The target is glycine cleavage system H protein.

Target sequence: MKFTEEHEWLRAEDDVIVVGITEHATTQLGDIVFVELPEVGTTVVKDEEIVVIESVKAASDIMAPIDGEIVEVNTALTDNPGLANDDAIGDGWFFKIKPSDPSQMDGLMDEAAYNKLIS

Starting nanobody, numbered sequentially along the chain: QVQLQESGGGLVQAGGSLRLSCAVSGSTSSIKITDWYRQAPGKQRELVASLTVLGRTNYADSVKGRFTITRDNAKNTVYLQMNSLKPEDTAVYYCHAILQRGLLPDSQEEYWGQGTQVTVSS

Modelled complex:
Amino acid sequence: MKFTEEHEWLRAEDDVIVVGITEHATTQLGDIVFVELPEVGTTVVKDEEIVVIESVKAASDIMAPIDGEIVEVNTALTDNPGLANDDAIGDGWFFKIKPSDPSQMDGLMDEAAYNKLIS
Amino acid sequence: QVQLQESGGGLVQAGGSLRLSCAVSGSTSSIKITDWYRQAPGKQRELVASLTVLGRTNYADSVKGRFTITRDNAKNTVYLQMNSLKPEDTAVYYCHAILQRGLLPDSQEEYWGQGTQVTVSS
Repeated sequence: MKFTEEHEWLRAEDDVIVVGITEHATTQLGDIVFVELPEVGTTVVKDEEIVVIESVKAASDIMAPIDGEIVEVNTALTDNPGLANDDAIGDGWFFKIKPSDPSQMDGLMDEAAYNKLIS
Repeated sequence: QVQLQESGGGLVQAGGSLRLSCAVSGSTSSIKITDWYRQAPGKQRELVASLTVLGRTNYADSVKGRFTITRDNAKNTVYLQMNSLKPEDTAVYYCHAILQRGLLPDSQEEYWGQGTQVTVSS
């Protein structure tokens, strides 16, 4: 599993990457109340704002962690945004991306590096 | 960066209506919340109405049912419709924006307009 400085986690599944936000991020945000997900088929570039989250404390963005195409979104978050809080690393995933350059994964943090970032 | 320009203030009789406008220019994609605040002489600035990027609204109890905040994305303009105005609504009204690009709020920026005077005569 890989991580970003923007508190995203990335897990490889077959030819796609599953993306969500860390438990640290959900703790800092508080209860998530709205999520606006990208359209499937959208091409994205690293650091592009692609998800809007509204919590009780703030409105925020999830950035694209790598270049690629959005191939799936978690529509359960539209009906139950709190799933992102309740199961951040599991069922609370946000989108799946097909990387245009899989080597971008090599530049991301492992868990030890991420744990040092948030300590 | 973002610039905010208020308009639509003025003198109105109690029971009347005004619509305030806040024209927003600059790098607007990072705006997450647009608000109206007001400050009467000798009082603290107070939140009147709030509008999030996804359309959630919140109002001060003193204005609920009388004031409505809306946005026209084509014009990059946020409005405050003020109905059933009272002398107690007399204040300088300020447009306010909160910008945040990242996930956690450690990089928020705030921008204020110059304000527009609303005076409600009894």

All structures and changes in binding described here are computational predictions rather than measurements.

The first variant carries L54→S in the binder's CDR2. The leucine lies against target F34, E36, V52 and E54, and its backbone hydrogen bonds to that E54. Computed binding goes up, and the variant becomes the running best. Serine keeps the backbone bond and the contact with target F34 while adding a side-chain hydrogen bond to target E54. A hydroxyl beside this carboxylate is probably worth more than the lost nonpolar contact.

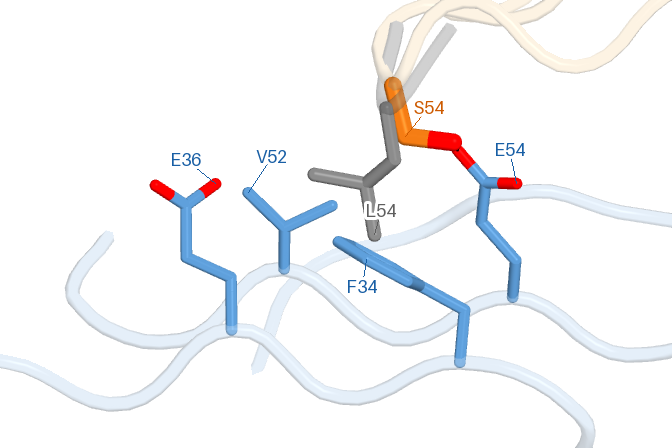
L54→S beside target F34, E36, V52 and E54, with the old side chain in gray, the new one in orange and target residues in blue. Only one of the repeated predictions is pictured each time, with dashes for its possible hydrogen bonds; the text follows the consensus of the predictions, so the two can differ.

The next variant combines K32→Y in CDR1 with T52→N in CDR2. The lysine forms salt bridges with target E49 and D61 and rests on A59 and S60, while the threonine touches and hydrogen bonds to target E54. The pair is predicted to be very harmful. No reliable bound arrangement emerges. Losing a positive charge between two acidic residues is a plausible cause, but the two substitutions cannot be judged separately.

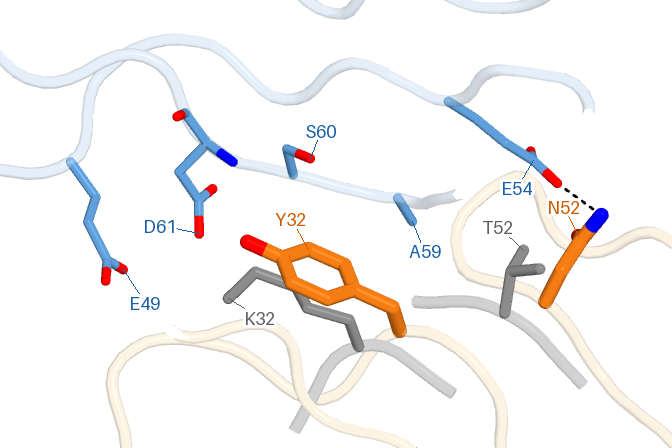
K32→Y and T52→N, shown with target E49, E54, A59, S60 and D61.

R56→H replaces a CDR2 arginine that forms a salt bridge with target E54. The modelled interaction gets much weaker, and the binder cannot be placed with confidence. Histidine is shorter and mostly uncharged at neutral pH, so it probably cannot sustain the ion pair.

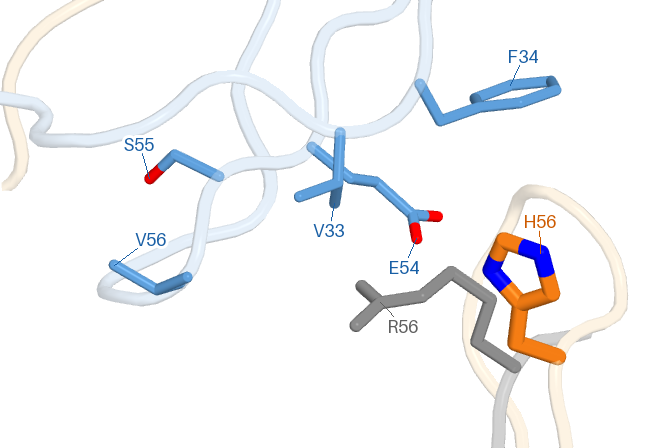
R56→H with target V33, F34, E54, S55 and V56.

In CDR3, L104→W changes a leucine that sits against target H7, A25, Q28 and L29. Computed binding goes down. Of these residues, tryptophan reaches only H7 and Q28, and neighboring binder L103 loses its backbone hydrogen bonds to target E6 and S60. The bulky ring seems to displace the loop, at a cost that new contacts in the other loops do not repay.

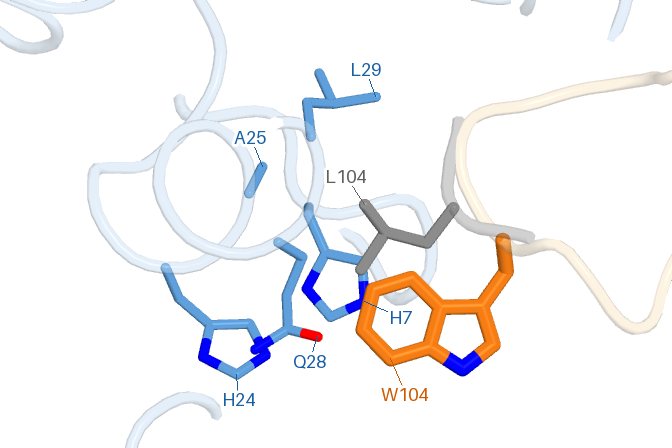
L104→W among target H7, H24, A25, Q28 and L29.

R56→Y puts an aromatic ring in place of the arginine paired with target E54. The substitution is predicted to be strongly harmful, and it leaves the geometry of the complex uncertain. Tyrosine can donate a hydrogen bond, but it lacks the positive charge that this glutamate appears to favor.

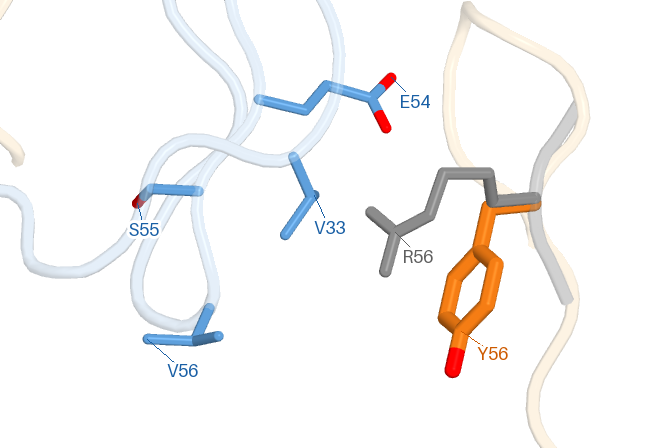
R56→Y near target V33, E54, S55 and V56.

Another variant joins R56→I with L104→Y, replacing both the arginine that pairs with target E54 and the leucine that meets target H7, A25, Q28 and L29. Computed binding falls steeply. There is no dependable structure from which to read new contacts. Removing the salt bridge may be enough to explain the drop, and the tyrosine's own effect is unknown.

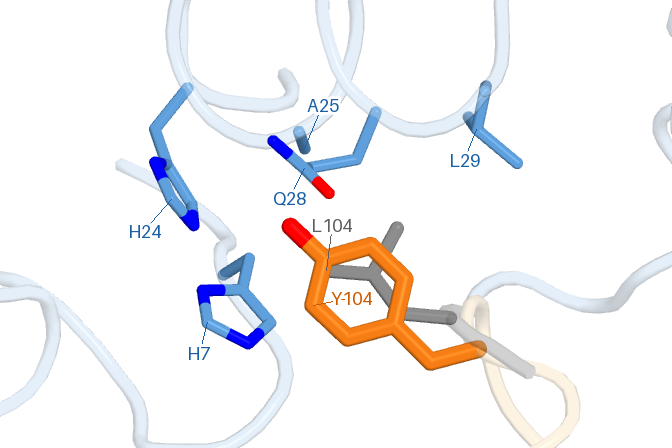
L104→Y with target H7, H24, A25, Q28 and L29.

T52→K exchanges the threonine that touches and hydrogen bonds to target E54 for a long, positive side chain. The modelled interaction gets weaker. Lysine still lies against the glutamate but forms neither a hydrogen bond nor a salt bridge with it. Opposite charges help most when geometry brings them together, and the short threonine seems better placed.

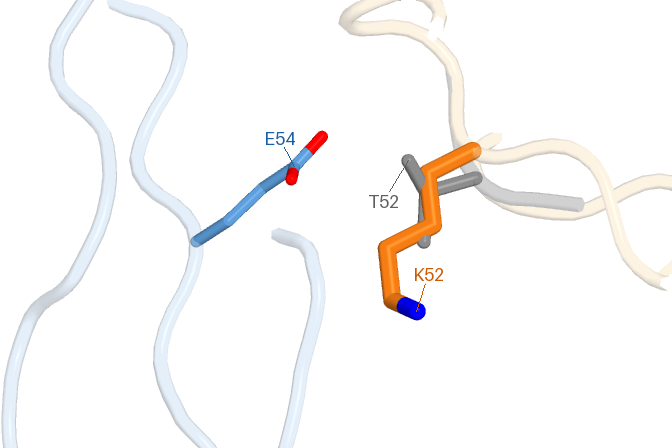
T52→K beside target E54.

In CDR1, S30→H alters a serine that only grazes target E49. The substitution is predicted to be harmless, with binding about level, and the running best keeps its serine. Histidine hydrogen bonds to target E49, while binder I33 and P105 settle against target A59 and A58, respectively. The contacts do not explain why these additions bring no clear gain.

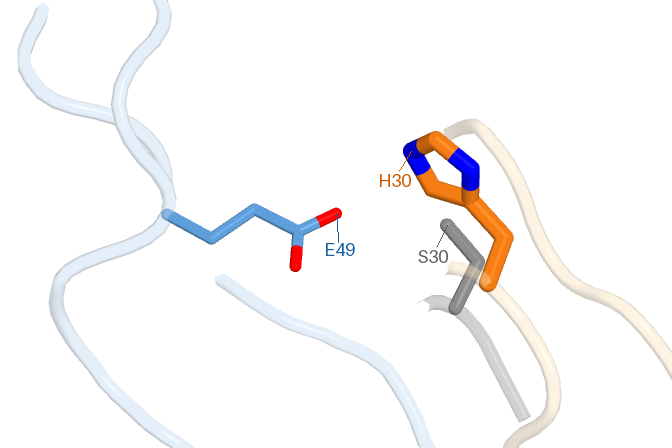
S30→H beside target E49.

I33→R replaces a CDR1 isoleucine in light contact with target K57, A58 and A59. Computed binding goes down. The arginine finds no lasting partner, although binder P105 gains contact with target A58. A positive charge close to target K57 may be unfavorable, especially with no acidic partner to offset it.

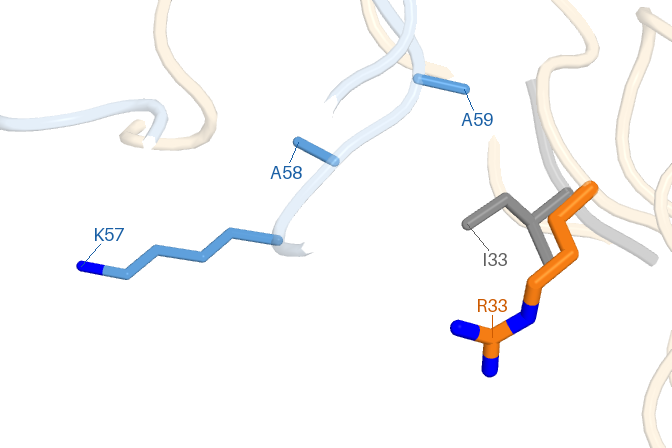
I33→R with target K57, A58 and A59.

V53→L enlarges a CDR2 valine that just brushes target V52, E54 and A59. This is predicted to be harmful. Yet the leucine makes firmer contact with target V52, and binder S30 gains a hydrogen bond to target E49. These contacts do not account for the loss, though a longer side chain might strain the loop.

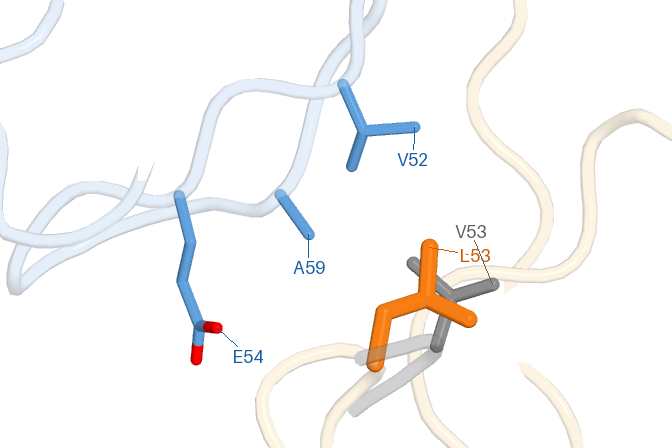
V53→L near target V52, E54 and A59.

L104→E puts an acidic side chain where leucine rests on target H7, A25, Q28 and L29. The modelled interaction gets stronger, and the substitution joins L54→S in the running best. Glutamate trades the leucine's packing for a hydrogen bond to target H7. Binder L103 loses its backbone bond to target S60, but binder S30, K32 and I33 gain contacts with target E49, D61 and A59, respectively. With histidine and glutamine lining it, this patch may suit a flexible polar group better than leucine or a large ring, and the closer fit of CDR1 may also contribute.

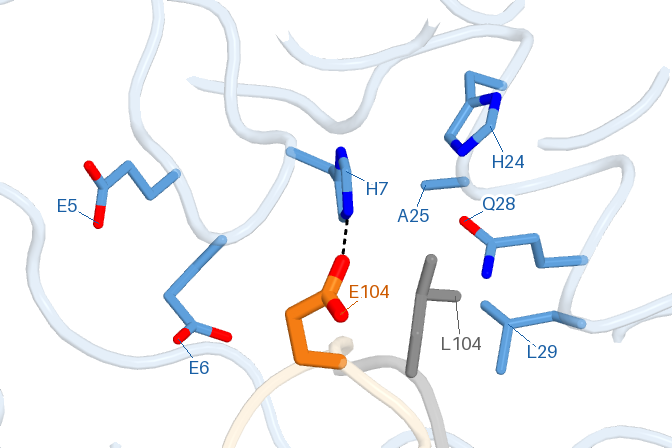
L104→E among target E5, E6, H7, H24, A25, Q28 and L29.

R101→L replaces a CDR3 arginine that forms a salt bridge with target E49, hydrogen bonds to the backbone of D47 and lies along E49 and M63. Computed binding drops far below that of the running best, and no trustworthy placement of the binder is found. Leucine could offer a nonpolar surface to the methionine but can make neither polar interaction, which suggests that the arginine's charged tip anchors the loop.

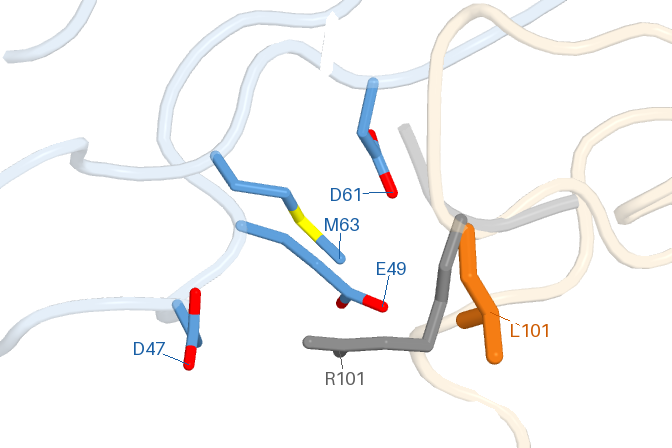
R101→L with target D47, E49, D61 and M63.

R56→L changes the arginine that, in the running best, touches target V33 as well as pairing with E54. The modelled interaction becomes much weaker. Leucine scarcely reaches the glutamate. Binder K32 also loses its salt bridge to target E49 and binder I33 its contact with target A59, although binder S29 gains a hydrogen bond to E49. As with histidine, tyrosine and isoleucine here, the missing charge is the likely common cause.

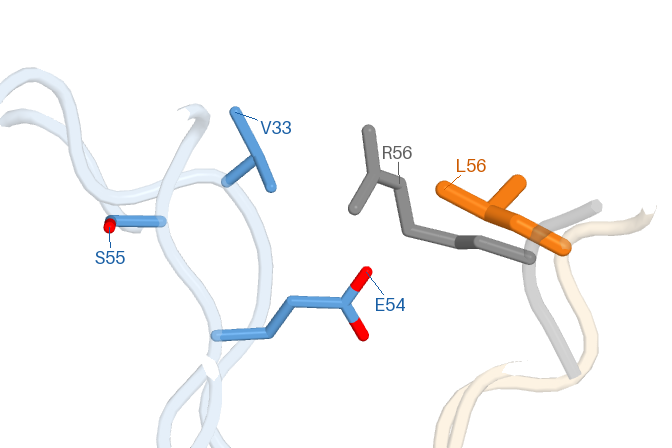
R56→L beside target V33, E54 and S55.

T52→A trims the threonine that rests against target E54 and hydrogen bonds to it. The substitution is predicted to be harmful. Alanine makes only faint contact with the glutamate, and the links from binder K32 to target E49 and from binder I33 to target A59 again disappear. Since both a longer and a shorter replacement lose the hydrogen bond, the well-placed hydroxyl is probably what matters.

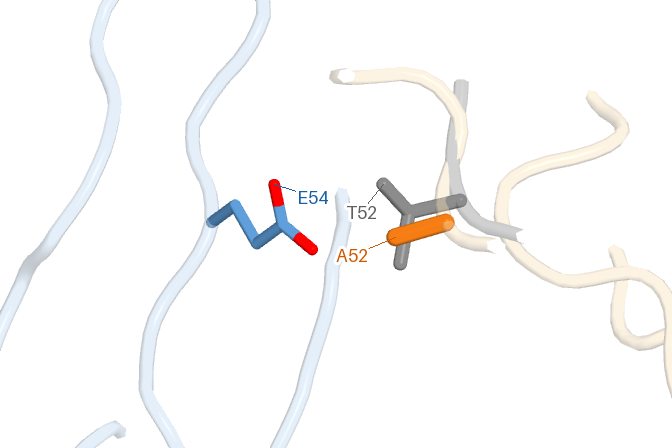
T52→A next to target E54.

V53→R introduces a positive charge at a valine that now lightly touches target V52 and E54. Computed binding goes down. Arginine leans on target V52 and hydrogen bonds to E54 through its backbone, but forms no salt bridge. As with leucine, the added contacts leave the loss unexplained, and the position may simply prefer a compact residue.

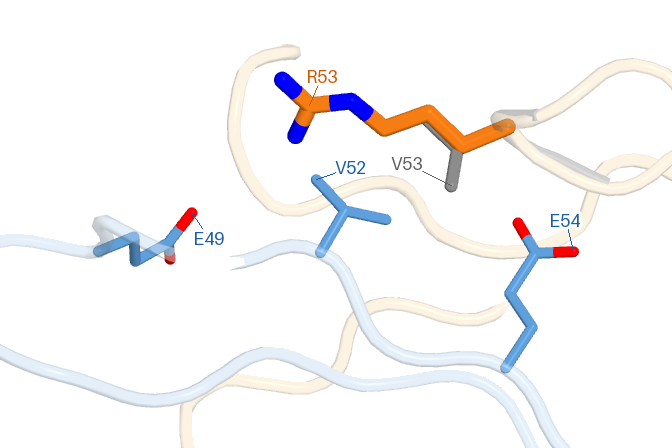
V53→R with target E49, V52 and E54.

L99→S and P105→L are made together in CDR3. The leucine has no persistent contact with the target, and the proline only skims target Q28. The pair is predicted to be helpful, and both enter the running best. Binder S99 likewise has no steady partner, whereas L105 lies against target Q28 and L29. This added packing is a plausible source of the gain, but either substitution could reshape the loop, so neither can be credited alone.

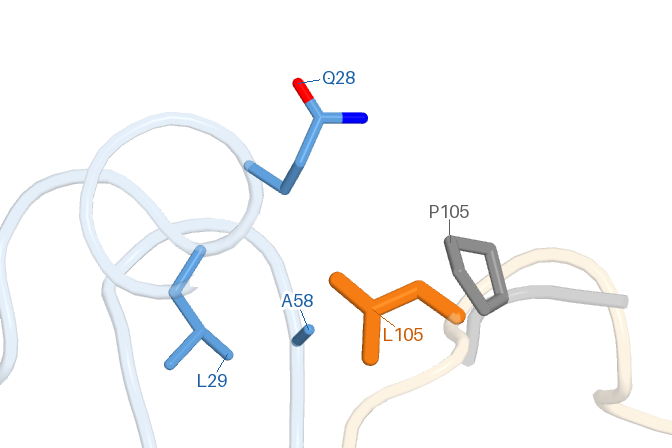
P105→L near target Q28, L29 and A58.

L103→T alters a CDR3 leucine that nestles against target I21 and L29 and hydrogen bonds through its backbone to target E6. The modelled interaction gets weaker. Threonine bonds to the backbone of E6 and still touches L29, but no longer reaches I21. Binder E104 loses a backbone bond to target E6, and binder L105 exchanges target Q28 for A58. A small polar residue probably covers this hydrophobic patch less well than leucine does.

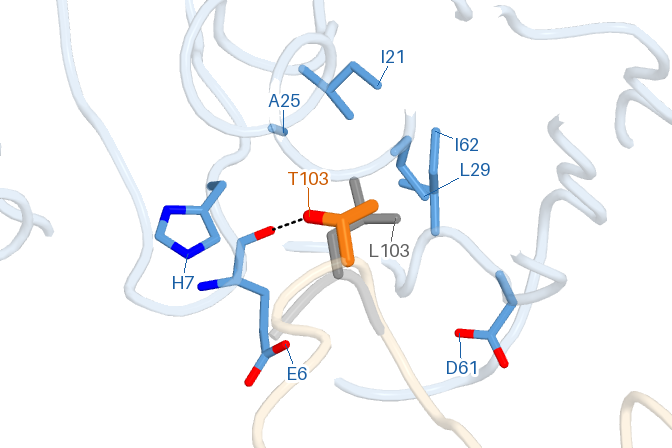
L103→T among target E6, H7, I21, A25, L29, D61 and I62.

The best design overall carries L54→S, L99→S, L104→E and P105→L. Its computed binding is far stronger than that of the starting nanobody, and its interface is predicted with confidence.

Final sequence: QVQLQESGGGLVQAGGSLRLSCAVSGSTSSIKITDWYRQAPGKQRELVASLTVSGRTNYADSVKGRFTITRDNAKNTVYLQMNSLKPEDTAVYYCHAISQRGLELDSQEEYWGQGTQVTVSS

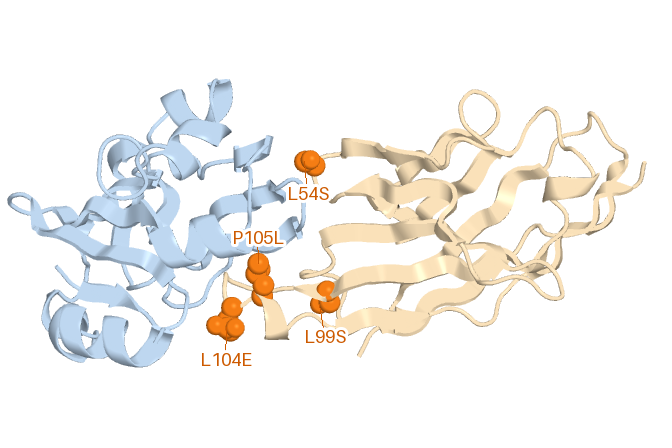
The whole final complex, with the target in pale blue, the binder in pale orange and the side chains that differ from the start as orange spheres.

The predictions favor a binder that meets this target's acidic residues with well-placed positive charges: binder K32 against target E49 and D61, R56 against E54, and R101 against E49. Every variant that removes one of these fares much worse, although K32 is changed only alongside another substitution. Target E54 also favors short hydroxyl side chains, supplied by binder T52 and S54.

In CDR3, the predictions favor leucine at binder position 103 against target I21 and L29, and glutamate at 104 to hydrogen bond with target H7. Leucine at 105, against target Q28 and L29, is favored in combination with serine at 99. They argue against uncharged replacements for binder R56 or R101, loss of the hydroxyl at 52, threonine at 103, tryptophan at 104, larger side chains at 53, and added positive charges that find no salt bridge, as at 33, 52 and 53.